The target is an HNH nuclease domain-containing protein from unclassified Ounavirinae.

Target sequence: MLSEGELFAKLSLETRYEKHKGKVYWLTKAKGHNVGDEVGRKQTNGYVSFCFRYKTILIHRFIYWLETGDTPDVVDHIDTIRHNNIFKNLRAATKKQNNQNSNQPRGITGLRGVTFNPVTGRYRARISAPDGRKISLGSFADKYEAKAVRDEKAKELFGEFFNGARIN

Starting binder sequence: MTPAEVVRILRETLGEFMEFAGNSDDPREILEQYTAAKLILKELFDESGNKDVLRFNRRADRRMQEVDDAEAEKQQ

Predicted structure:
């Protein structure tokens, strides 16, 4: 009973994402693919997709999740070209955003260290330093930009994988 | 497999790959080490279901992306 995020997590273990190309490649060999093959194929509807564990995986949704950790209701292509999966060309929306009163605040981000300020309409990124201090990383119009800045700071503060594990 | 065993394998195995990658100036060697690390992470996750493995996989992906970013800038 795997959620889309759980399927993406499993897929991420076998793949390499190339951000500048907006493409994903296999690290494994199996029936149906070799190491280095692109993950997914352009379909007649223009989307890049493939079947993984009996589910259709849309590569732009997978890339969005790799960058953000989120699986929003809709991930849309800004330039309307459905196979242009460079992350800058992807945007999130929910169906509820179209139906909700614009004056109602949205405080839930779902992103660690990222909070919404309803007064400014912006998202704040914060992180704990190794000594326990809380560090403000700024305020951003896009919650995923805030997340990206936080992830960069986390790398700076905590160093490499297991050499920095005692920090966090 | 117990959670403690998973964490021990993660610390020992990935630490070795990260140390080797940290001593290399060759982006292909660095990417190969993180690729090897990710494949071990896949096997650990397949056997244990331990979600800590997924955090380490995200860290490996970030390091590989940093190498790709640096290489892309050299081609500007």

All structures and binding effects described here are computed predictions, and none has been measured experimentally.

## Step 1: positions 45 and 72

F45Y+A72F is predicted to improve binding. On binder helix 2, Y45 keeps the packing that F45 has against target K10 and L13. On helix 3, A72 hardly reaches target H20, whereas the larger F72 ring rests against it. Binder K51 also gains a salt bridge with target E6. The added contacts plausibly explain the gain, though neither mutation is tested alone. Both enter the running best.

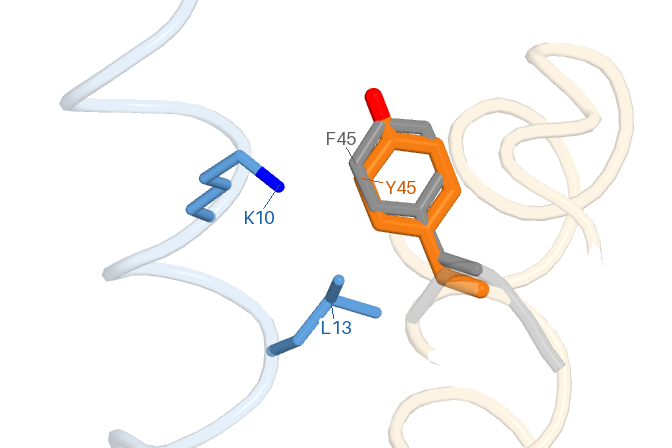
F45Y beside target K10 and L13, with the old side chain gray, the new one orange and target residues blue. Only one of the repeated predictions is pictured each time, with dashes for its possible hydrogen bonds; a bond that most other predictions lack is treated as absent in the text.

## Step 2: positions 31 and 39

L31I+L39Q, both on helix 2, leaves predicted binding about the same. I31 lies against target R16 as the leucine does, while polar Q39 only grazes target L27, which L39 packs against. Binder Y45 gains a hydrogen bond to target K10, perhaps offsetting the looser packing. Neither mutation is kept.

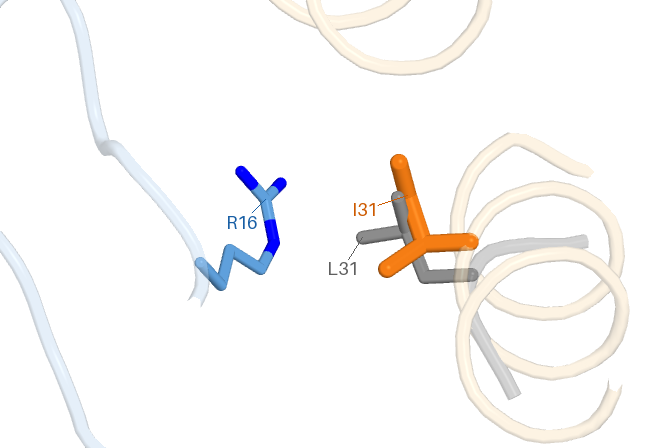
L31I next to target R16.

## Step 3: positions 31, 41, 65 and 69

L31V+L41H+Q65N+D69R gives a large predicted loss, and the binder cannot be reliably placed on the target. In the running best, L31 contacts target R16, Q65 hydrogen-bonds to the backbone of target Y17, and D69 to target H20. Shorter side chains may fall out of reach, and R69 would bring positive charge near target K19, but the cause is unresolved. The running best stands.

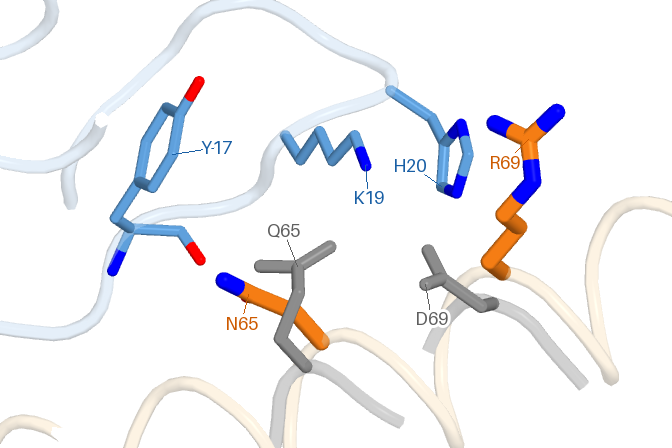
Q65N and D69R overlaid on the earlier pose, with target Y17, K19 and H20.

## Step 4: positions 41, 51, 69 and 72

L41Q+K51R+D69G+F72D is computed to be strongly unfavorable and is discarded. With no dependable bound structure, it is unclear whether R51 could keep the salt bridge from K51 to target E6. D69G and F72D remove a hydrogen-bonding group and a ring that meet target H20, and glycine tends to destabilize helices, so either may contribute.

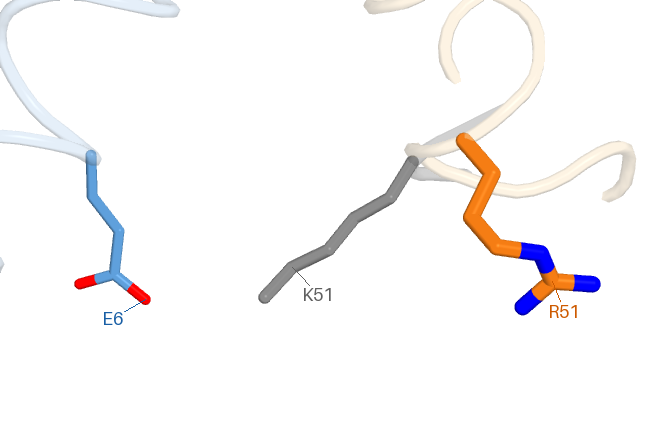
K51R overlaid on the earlier pose, near target E6.

## Step 5: positions 28, 39, 51 and 54

R28E+L39I+K51R+L54F brings a large predicted gain. On helix 3, L54 touches target A9 and L13, and the broader F54 ring also covers K10. Binder Y34 and K38 gain packing against target R16 and L13 respectively, and Y45 hydrogen-bonds to target K10.

Meanwhile, R51 gives up the salt bridge to target E6, I39 only brushes target L27, and binder M64 leaves target R16. Position 28 has no persistent target contact before or after. Fuller coverage of the target helix by F54 is a plausible explanation, but its effect is not isolated. All four mutations join the running best.

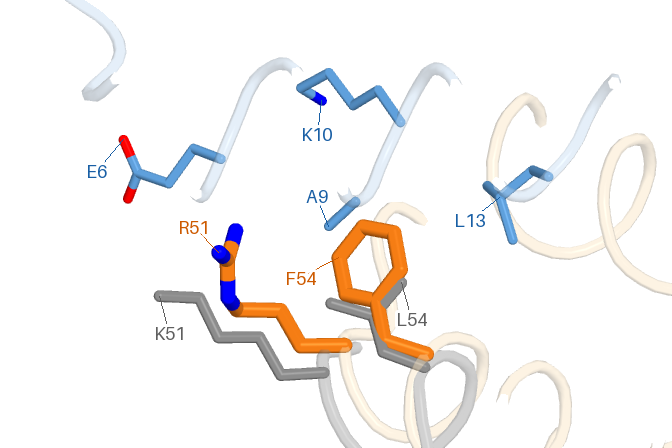
L54F and K51R with target E6, A9, K10 and L13.

## Step 6: positions 45, 51, 61 and 65

Y45H+R51Y+D61N+Q65E is predicted to impair binding severely, leaving no trustworthy pose. Binder R51 and D61 have only marginal contacts to lose, whereas Y45 hydrogen-bonds to target K10 and packs against L13. The shorter histidine may not manage both jobs. E65 also lacks the amide donor with which Q65 may engage the backbone of target Y17. Nothing is carried forward.

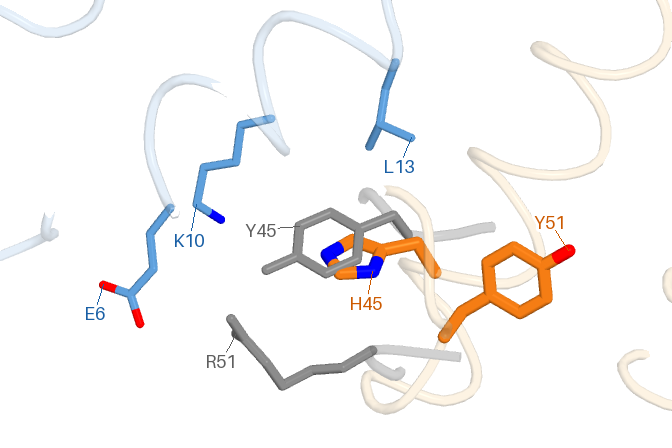
Y45H and R51Y overlaid on the earlier pose, with target E6, K10 and L13.

## Step 7: positions 34 and 54

Y34F+F54I is computed to be unfavorable. Without its hydroxyl, helix 2 residue 34 still meets target R16 but no longer L27. I54 keeps target A9 and L13 but misses K10, which also loses its hydrogen bond from binder Y45. New hydrogen bonds from binder R58 to the backbone of target W65 and L66 apparently do not make up for the reduced coverage. The running best keeps Y34 and F54.

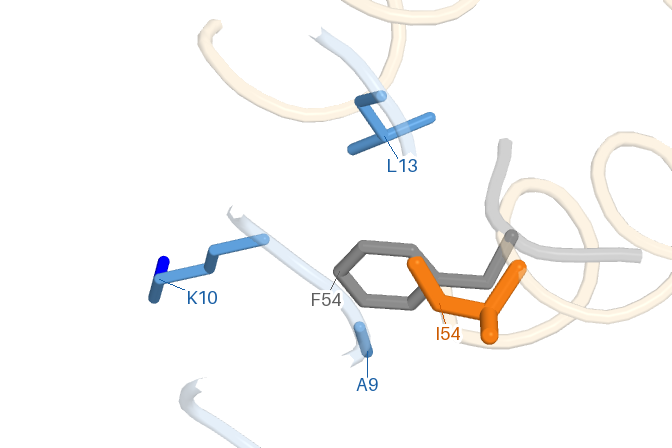
F54I beside target A9, K10 and L13.

## Step 8: positions 45, 53, 68 and 69

Y45F+V53P+D68E+D69N produces a large predicted loss and is dropped. No reliable complex emerges, so only the old contacts offer clues. F45 cannot hydrogen-bond to target K10, and neutral N69 cannot keep the salt bridge from D69 to target K19. Proline may also distort helix 3 where V53 rests on target L13.

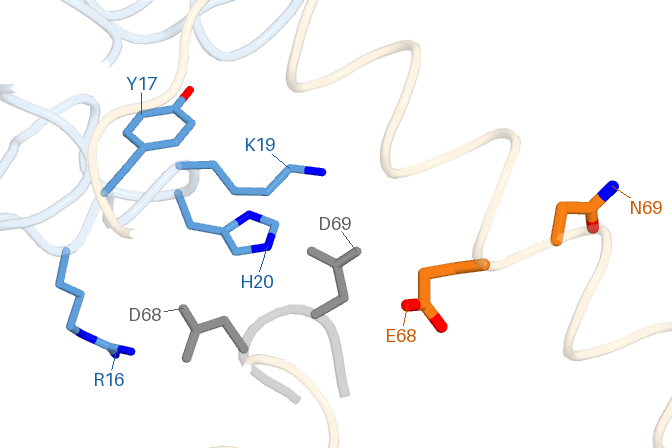
D68E and D69N overlaid on the earlier pose, with target R16, Y17, K19 and H20.

## Step 9: positions 39 and 65

I39L+Q65M is computed to be roughly neutral. Residue 39 stays at the fringe, near target L27. M65 trades the hydrogen bond to the backbone of target Y17 for packing against target Y17 and L66, suggesting that nonpolar contact can substitute here, although other contacts shift too. The running best is unchanged.

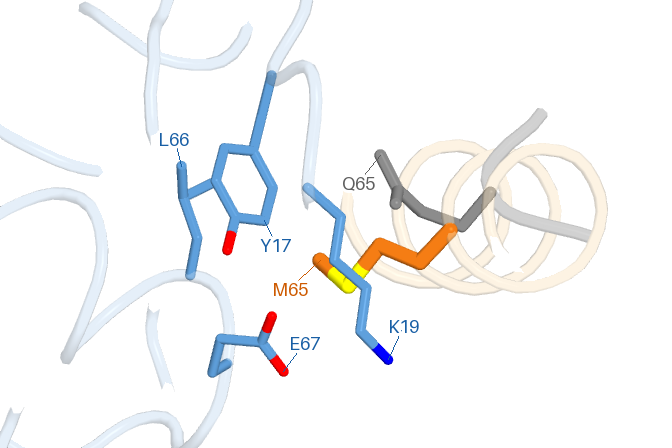
Q65M among target Y17, K19, L66 and E67.

## Step 10: positions 38 and 68

K38R+D68E is predicted to impair binding, although both charges are conserved. On helix 2, R38 keeps the hydrogen bonds to the backbone of target S12 and T15 but loses packing against L13. On helix 3, E68 still pairs with target R16, yet its longer side chain approaches the like charge of target E18. Binder V53, F54 and N57 also lose contacts with the target helix, so side-chain size seems to matter alongside charge. The pair is not kept.

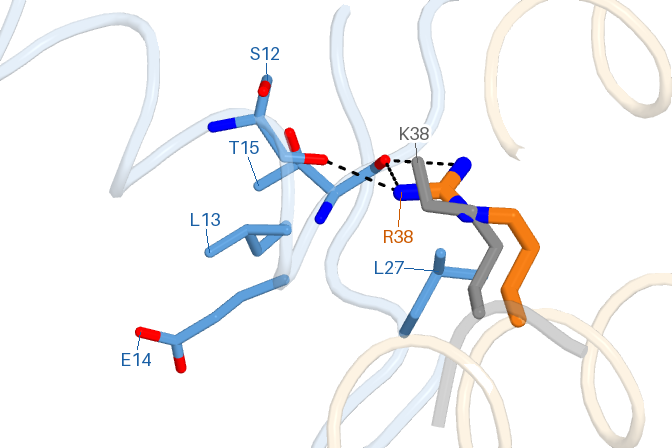
K38R with target S12, L13, E14, T15 and L27.

## Step 11: positions 38 and 72

With K38S+F72N, the predicted loss is large and the binder's placement is uncertain. Serine is probably too short to reach the backbone of target S12 and T15 as K38 does, and N72 lacks the ring that lies against target H20. The running best retains K38 and F72.

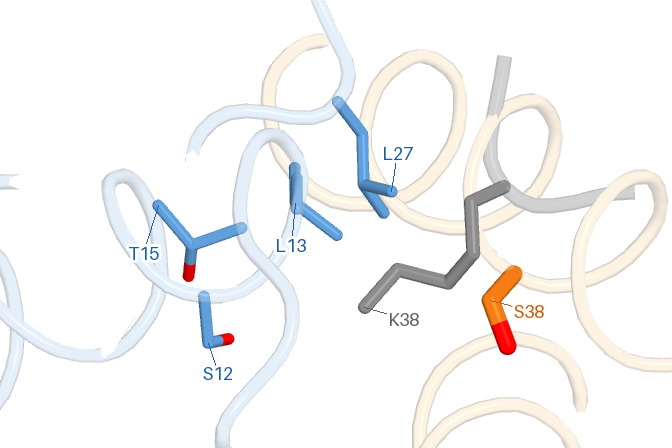
K38S overlaid on the earlier pose, with target S12, L13, T15 and L27.

## Step 12: positions 31, 35, 54 and 69

L31V+T35D+F54V+D69E is computed to be highly unfavorable. V31 still meets target R16, but charged D35 largely loses the contact T35 has with nonpolar target L27. Small V54 reaches target A9 while giving up K10 and L13. E69 touches target K19 without the former salt bridge, and the hydrogen bond to target H20 disappears. These losses probably add up, and the variant is set aside.

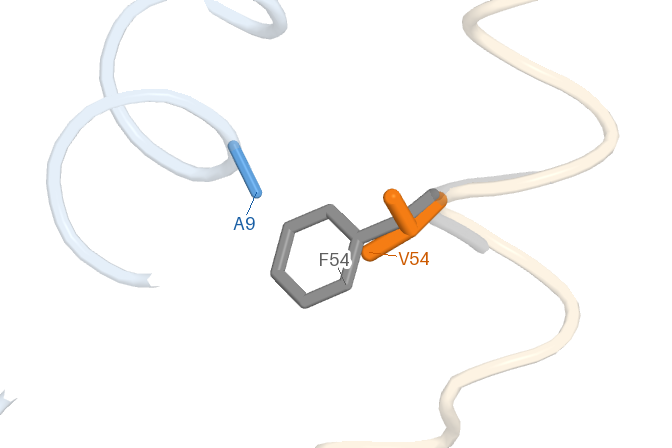
F54V near target A9, with the old binder overlaid on the new pose.

## Step 13: positions 38, 39, 45 and 54

K38P+I39V+Y45F+F54Y is predicted to impair binding greatly and is rejected. No bound arrangement is dependable. Proline removes the lysine amine that bonds to the target backbone and may kink helix 2, while F45 lacks the hydroxyl that meets target K10. Whether tyrosine alone would suit position 54 remains open.

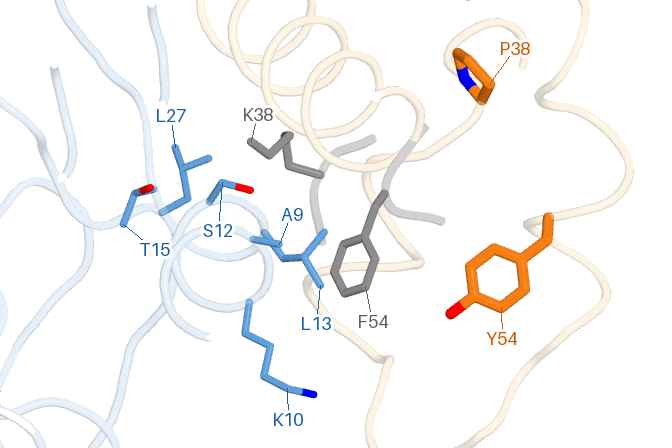
K38P and F54Y overlaid on the earlier pose, with target A9, K10, S12, L13, T15 and L27.

## Step 14: positions 38 and 57

K38F+N57M leads to a large predicted loss, with no well-defined complex. In the running best, K38 on helix 2 and N57 on helix 3 both hydrogen-bond to target S12 and pack against L13. The nonpolar replacements cannot reproduce those bonds, which may explain the result. Neither is adopted.

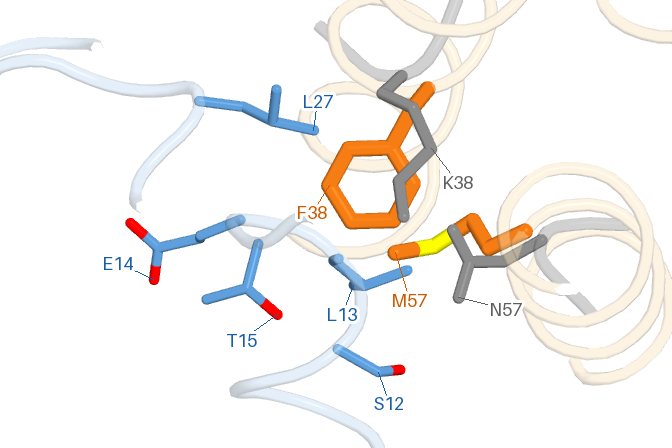
K38F and N57M overlaid on the earlier pose, with target S12, L13, E14, T15 and L27.

## Step 15: positions 34 and 57

Y34M+N57A is computed to be unfavorable. Flexible M34 makes no lasting contact where the Y34 ring spans target R16 and L27. A57 loses the hydrogen bond to target S12 and scarcely reaches L13. Binder R58 picks up a bond to target S12, apparently without compensating fully. The running best stays as it is.

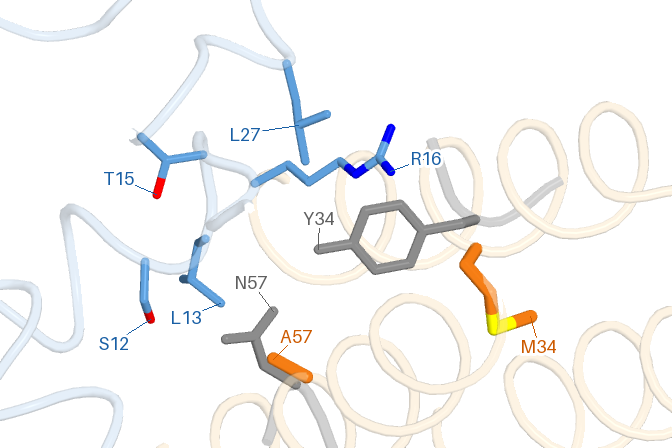
N57A and Y34M with target S12, L13, T15, R16 and L27.

## What the predictions favor

The best design overall comes from step 5 and carries R28E+L39I+F45Y+K51R+L54F+A72F. It is predicted to bind far better than the starting binder, and its interface is modelled with confidence.

Final binder sequence: MTPAEVVRILRETLGEFMEFAGNSDDPEEILEQYTAAKIILKELYDESGNRDVFRFNRRADRRMQEVDDAEFEKQQ

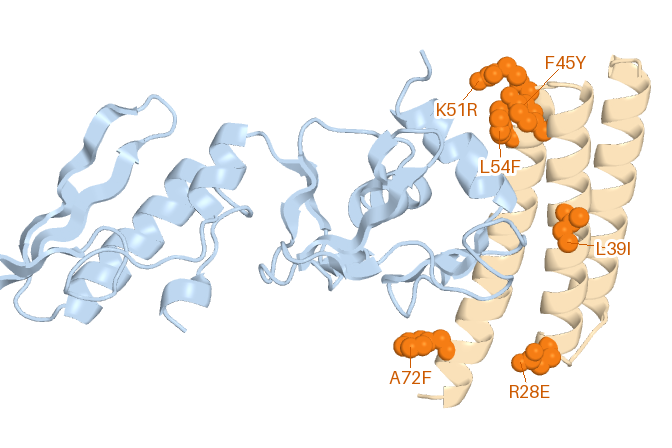
The final complex, with the target pale blue, the binder pale orange and side chains that differ from the start as orange spheres.

The predictions favor a binder that surrounds target L13 and engages the neighboring strand and loops, although every preference is inferred from combined mutations. Against the target helix, they favor aromatic F54 and Y45, nonpolar V53, and K38 and N57 to hydrogen-bond around target S12. Binder L31, Y34 and T35 supply packing across target R16 and L27, and K42 rests on target E14. Farther along, the short acids D68 and D69 pair with target R16 and K19, while an aromatic ring at 72 covers target H20. Binder positions 31, 39 and 65 tolerate some variation.

The predictions argue against shrinking binder residue 54, replacing K38 even with arginine, stripping the polar group from 57, and removing the rings at 34 or 72. They also disfavor lengthening or removing the acids at 68 and 69, and placing proline in either contacting helix.